A minibinder against the eIF-4F 25 kDa subunit

A tryptophan on the face of a helix is the most distinctive residue of this site on the eIF-4F 25 kDa subunit, the protein that recognizes the mRNA cap. Aliphatic side chains lie beside it, with charged residues around them. A 65-residue helical minibinder was varied against this surface, one replacement at a time. All structures and effects on binding described here were computed, and none was measured.

Target sequence: MSVEDQKLQENSVEKNISADMIMKHPLQNVWSLWFYKNDRSKSWEENLTEIASFDTVEDFWALYNHIEIVGKLPPGCDYALFKQDIKPMWEDERNKRGGRWLINLQKYHRNPDLNTCWLEILLCMIGEAFDDYGENVCGAVVQVRGKIDRLALWTSDVENKGAIMKIGEILKERLHLHPRNGMIAYEPHAK

Starting binder: GERLSKEEFEALMDMYRQANAILAANPGASDEELAERLLEFARRNHPEFEEKMKEWIAAYLARRR

Folding the sequences together gives this model.
Amino acid sequence: MSVEDQKLQENSVEKNISADMIMKHPLQNVWSLWFYKNDRSKSWEENLTEIASFDTVEDFWALYNHIEIVGKLPPGCDYALFKQDIKPMWEDERNKRGGRWLINLQKYHRNPDLNTCWLEILLCMIGEAFDDYGENVCGAVVQVRGKIDRLALWTSDVENKGAIMKIGEILKERLHLHPRNGMIAYEPHAK
Amino acid sequence: GERLSKEEFEALMDMYRQANAILAANPGASDEELAERLLEFARRNHPEFEEKMKEWIAAYLARRR
């Protein structure tokens, strides 16, 4: 009896897919996705909504494929992905002494470059592409605006220059940011 | 489940990245045609993840309905 035949026999009424075949792969961290929409009648905090949390590869993709592609968001909207216990605001204790690697993209690069870069940043974070320096990663934000879109990776400690530089080098490599293509810069949240 | 190795993670992410690219490149294709293309792609390029692709296709089609 083949493995396929055994799994068919385990299938009750679901299309020959058993619970044993649907195994979720855990992530190292729990992540929360946030959405921001600028409504001038509301405070900044009222405009910020936590959409969902996830800690598996499969739950990430279910969420990502359910929400709107970032390049199609109305101007004034943001997505943010942060570790579950860190709010996407610099006043949070884990962000206060931090800063961000900031990438500005002209509007004409929005499709496909904004979408591609945003996804790659998300995959770097959930896949722990920053190795030992990943503890310094707080989250990431993408902001859709009228002329210039912004991507940012937030780090926890501006005094940890080694982690900042290593994270930046990995980002530049993964996003294919060469000196000629565009500028990525690090800046502290508080000035 | 167990965490994927870094190599397994990147391969699975590549498969899903390409799945989304296939969807974007074929906006007029029927659901059946898309499912065939996605499954053929997975069998050819990511055979170790064929069952994950089947699950992904089913979830995608369910959301469209």

In the starting model, F9, M13 and Y16 of the binder's first helix covered a hydrophobic patch that included target V57, W61, L123 and I126. On the same helix, K6, E10 and R17 formed salt bridges with target D131, R174 and E120, respectively. The binder's N-terminal loop lay along target H25, P26 and Q28, and its third helix reached target E58, N65 and H66.

Variant 1. K6L was predicted to be strongly deleterious. Binder K6, early in the first helix, had paired with target D131 and donated a hydrogen bond to the backbone of E128. With leucine, the model could not place the binder reliably, so no new contacts could be assigned. A hydrophobic side chain may be poorly suited to this acidic loop. The starting design was retained.

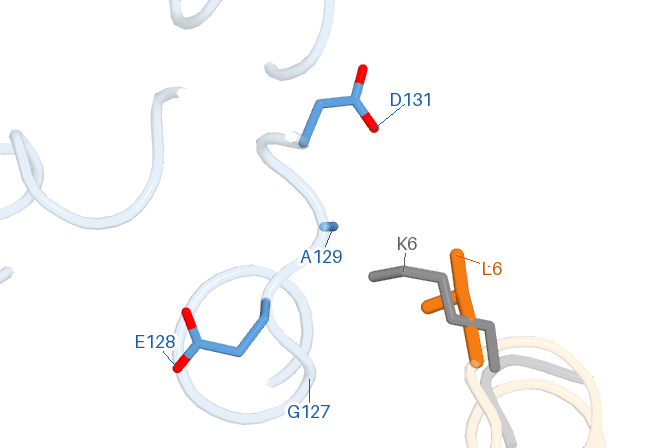
K6L beside target G127, E128, A129 and D131, with the old side chain in gray, the new one in orange and target residues in blue. These views use one predicted model apiece and draw its polar contacts as dashes; a bond that most other predictions lack is treated as absent in the text.

Variant 2. E51I was predicted to be beneficial. The glutamate, in the binder's third helix, had only grazed target M21, whereas isoleucine rested against it. A branched hydrocarbon is a better partner for methionine than a carboxylate is, which probably accounted for the gain. This variant became the best design so far.

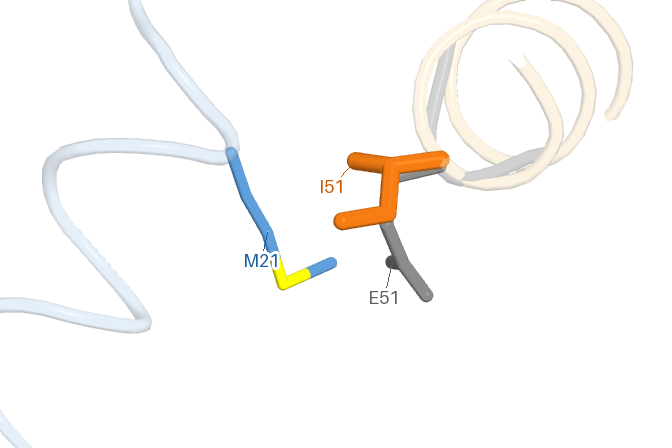
E51I and target M21.

Variant 3. With I51V, predicted affinity decreased. Valine kept no consistent contact with the target, including M21. It is also hydrophobic and branched but is one carbon shorter, suggesting that reach mattered as well as character. I51 was kept.

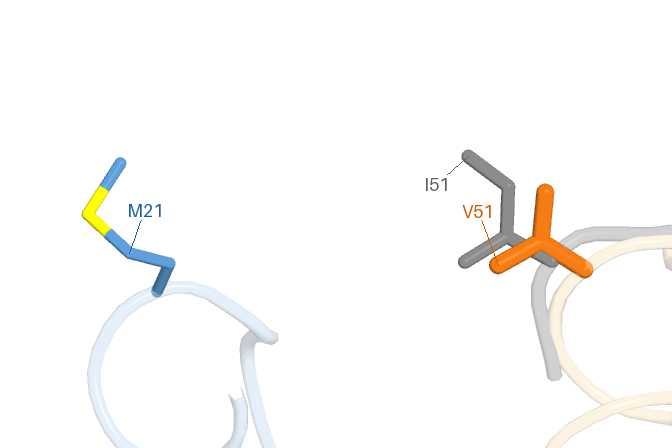
I51V and target M21.

Variant 4. R3Q produced a predicted loss. R3, in the binder's N-terminal loop, had lain against target P26 and Q28 and hydrogen-bonded to Q28, but glutamine only brushed these residues. Binder K6 gained a hydrogen bond to the backbone of target G127, which evidently did not compensate. The shorter side chain seemed unable to cover the loop as arginine had, and it was not adopted.

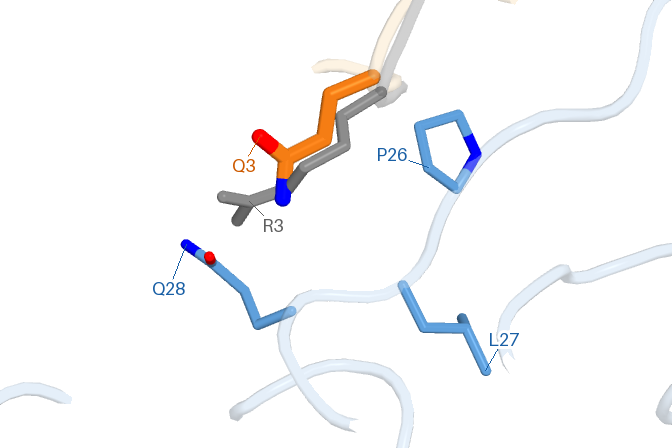
R3Q beside target P26, L27 and Q28.

Variant 5. W56L was predicted to be advantageous. The tryptophan, in the binder's third helix, had leaned on target N65, while leucine made no lasting target contact. Elsewhere, binder L12 settled against target H25 and V57, M13 engaged V57, and R17 was no longer close to the like charge of target R174. Removing the bulky ring may have let the first helix sit better on the hydrophobic patch. W56L was carried forward with E51I.

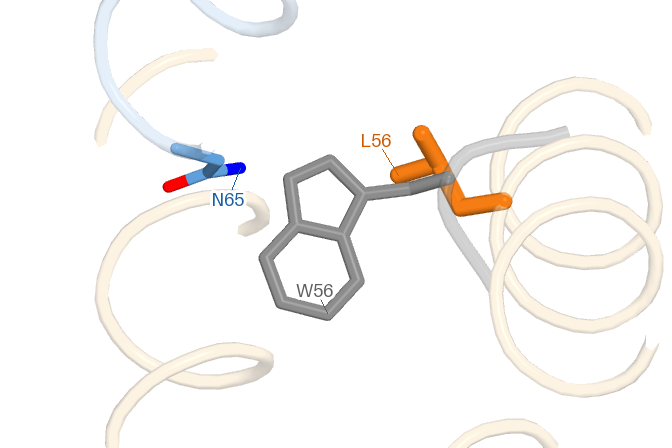
W56L and target N65.

Variant 6. E55R gave a predicted gain. The glutamate, also in the third helix, had rested on target M21, but arginine had no stable partner on the target. Binder R63 came to lie against target E58, while L12 left H25, and K52 lost both its packing against E58 and its hydrogen bond to the M23 backbone. These contacts did not readily explain the gain, although a more positive helix might suit the neighborhood of acidic E58. E51I/E55R/W56L became the best design so far.

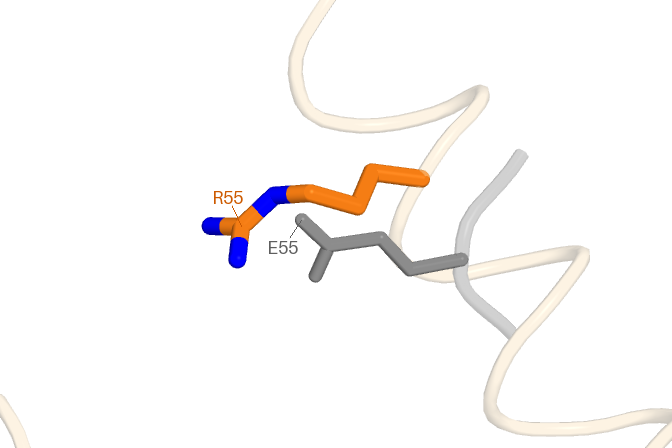
E55R, with the old binder laid onto the new pose and no target residue near enough to be drawn.

Variant 7. R3H made the binder less likely to bind, by the model. Arginine had still been lying against target P26 and Q28, whereas histidine held no regular contact. Binder K6 also lost its hydrogen bond to the E128 backbone, although binder E2 and R55 gained contacts with target M23 and M21, respectively. Like glutamine, histidine is shorter than arginine and usually uncharged, and it probably could not span the target loop. R3 stayed.

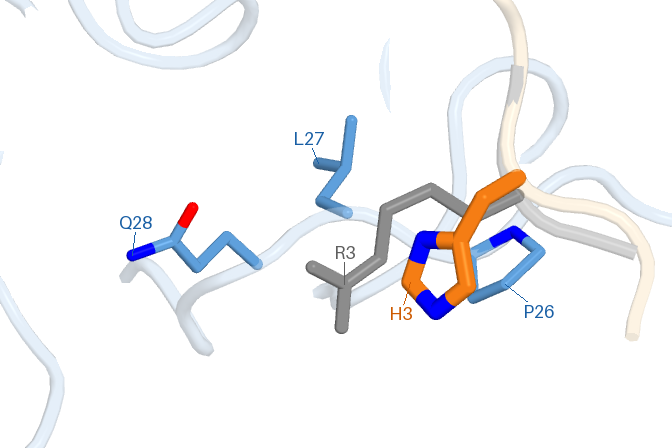
R3H beside target P26, L27 and Q28.

Variant 8. A59E was predicted to be damaging. The alanine, in the third helix, had been in marginal contact with target M21, and glutamate found no persistent partner. Binder K52 formed a salt bridge with target E58, but R63 moved off that residue. The added negative charge may have disturbed how this helix faced E58, though the evidence was indirect. Alanine was retained.

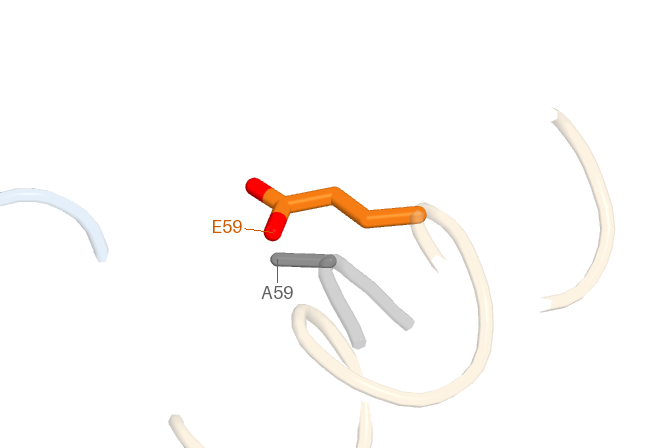
A59E, with the old binder laid onto the new pose and no target residue within drawing range.

Variant 9. For M13R, the result was a predicted loss. Methionine had sat in the middle of the hydrophobic patch, touching target V57, W61 and L123. Arginine kept only L123 and brought its positive charge near target R174, whose salt bridge with binder E10 disappeared. Binder R3 and R63 also lost contact with Q28 and E58, respectively. New packing of binder R17 on W61 and L123, and of L12 on H25, did not offset these changes. Poorer hydrophobic coverage and charge repulsion were the likely causes, and M13 was kept.

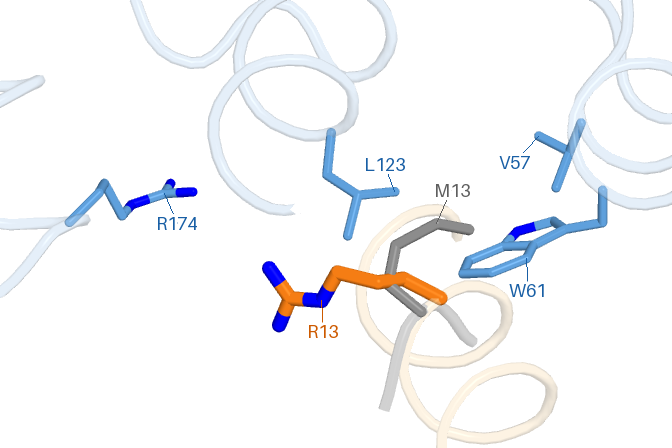
M13R among target V57, W61, L123 and R174.

Variant 10. K6N was predicted to be neutral. Asparagine gave up the salt bridge to target D131 and the hydrogen bond to the E128 backbone without forming a dependable contact of its own, while binder A62 gained a contact with target M21. The lysine's interactions therefore appeared dispensable, at least in this design. The large predicted loss with K6L may have reflected the introduction of leucine more than the removal of lysine, although that variant was made on the starting design. The best design so far kept K6.

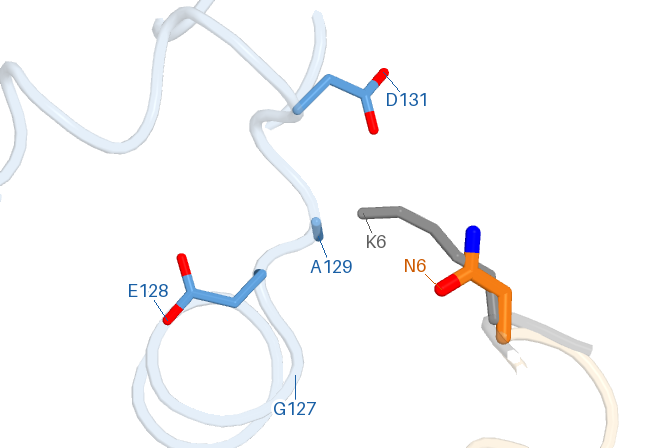
K6N beside target G127, E128, A129 and D131.

Variant 11. E2K left predicted affinity essentially unchanged. In the binder's N-terminal loop, glutamate and lysine alike only skimmed target K24, H25 and P26. Indifference to a charge reversal was consistent with a side chain facing mostly solvent. The replacement was not carried forward.

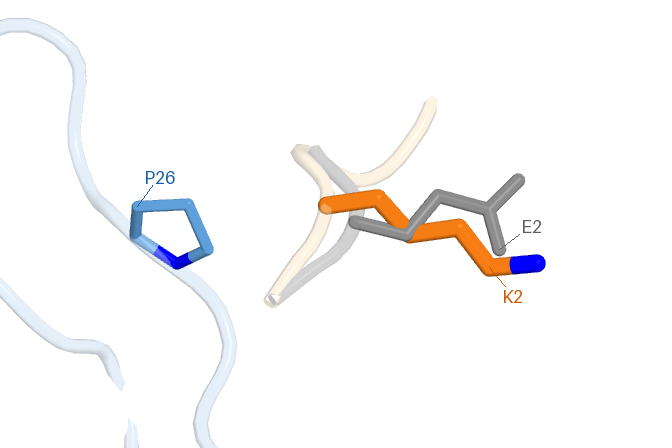
E2K and target P26.

Variant 12. With M13W, predicted affinity decreased sharply. Tryptophan retained the methionine's contacts with target W61 and L123, lost V57 and reached F60, while binder Y60 gained a contact with W61. The contacts alone did not explain so large a loss, but the rigid indole may have fitted poorly where a flexible chain could adapt. Both arginine and tryptophan had now given up V57 at this position, and methionine remained.

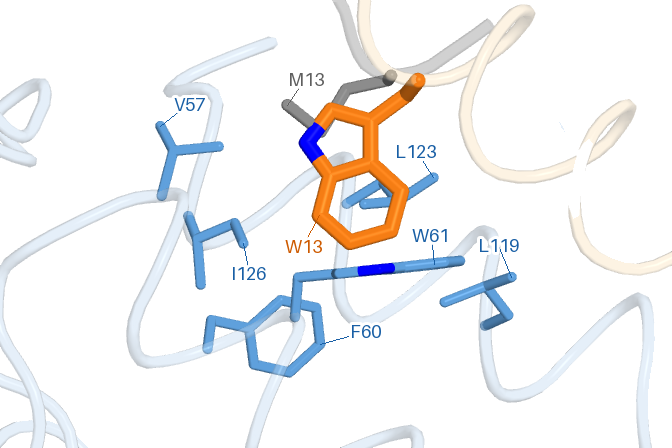
M13W among target V57, F60, W61, L119, L123 and I126.

Variant 13. F9M was predicted to be highly damaging. The phenylalanine, a turn before M13, had covered target V57, I126 and G127, whereas methionine reached only V57. Binder M13 exchanged target L123 for I126, the salt bridge from E10 to R174 was lost, and R3 left Q28. Binder E2 and L12 gained contacts with target M23 and H25, respectively. The broad, flat ring probably filled this part of the patch and held its neighbors in register, which a slender chain could not do. F9 was retained.

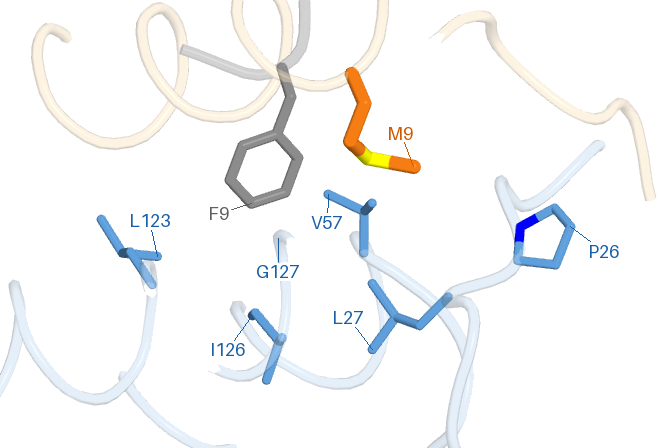
F9M among target P26, L27, V57, L123, I126 and G127.

Variant 14. R3Q, now made on E51I/E55R/W56L, was predicted to be deleterious. Close contact with target P26 and Q28 again dwindled to a light touch, while binder E2 gained a contact with target M23. Arginine had no hydrogen bond to Q28 to lose in this design, which pointed to its length or charge as the useful feature. R3 was again kept.

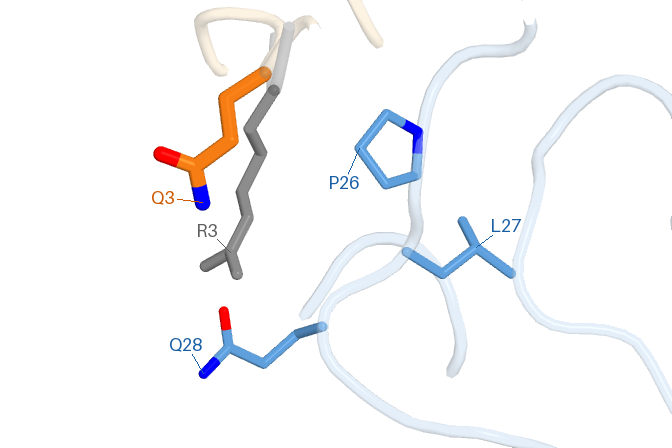
R3Q in the later design, beside target P26, L27 and Q28.

Variant 15. R17K was predicted to be tolerated, with no clear change. Lysine, in the first helix, preserved the salt bridge to target E120 and added a contact with L119. Either long, positive side chain seemed able to serve this acidic edge of the patch. The replacement was not adopted.

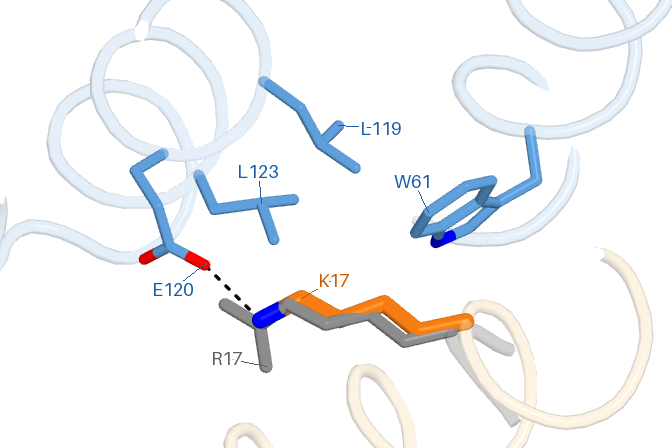
R17K among target W61, L119, E120 and L123.

The best design overall was E51I/E55R/W56L, which was far more likely to bind than the starting design, by the model, and had a confidently predicted interface.

Final binder: GERLSKEEFEALMDMYRQANAILAANPGASDEELAERLLEFARRNHPEFEIKMKRLIAAYLARRR

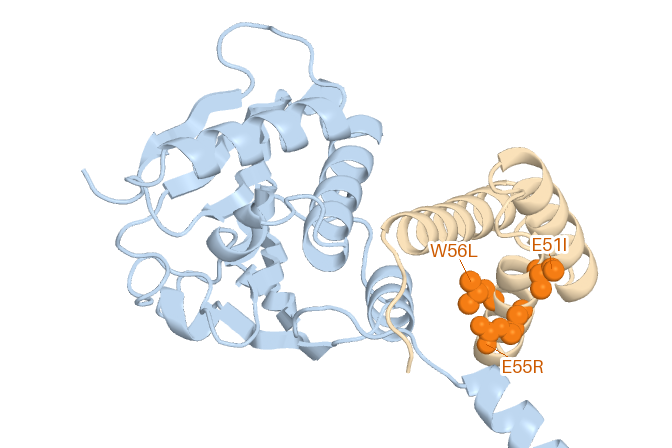
The final complex, with the target in pale blue, the binder in pale orange and side chains that differ from the start as orange spheres.

All the retained replacements lay in the third helix, yet none of these side chains, including I51, held a steady target contact in the final model. Their predicted benefit may thus have been largely indirect. Binder R63 hydrogen-bonded to the backbone of target M21, I22 and M23 and lay against I22 and E58, while binder N20 hydrogen-bonded to target N65.

For this target, the predictions favored a first helix that closely covers V57, W61, L123, I126 and G127, with an aromatic ring at binder position 9 and a flexible hydrophobic chain at 13. Binder L12 and Y16 completed this surface, and E10 paired with target R174, but none of these was varied. At the rim, the predictions favored arginine at 3 along target P26 and Q28, accepted arginine or lysine at 17 opposite E120 and lysine or asparagine at 6, and were indifferent to the sign of the charge at 2. In the third helix, they favored isoleucine at 51, arginine at 55 and leucine at 56. They disfavored a thinner side chain at 9, positive charge or a bulky ring at 13, shorter residues at 3, leucine at 6, valine at 51, and glutamate at 51, 55 or 59.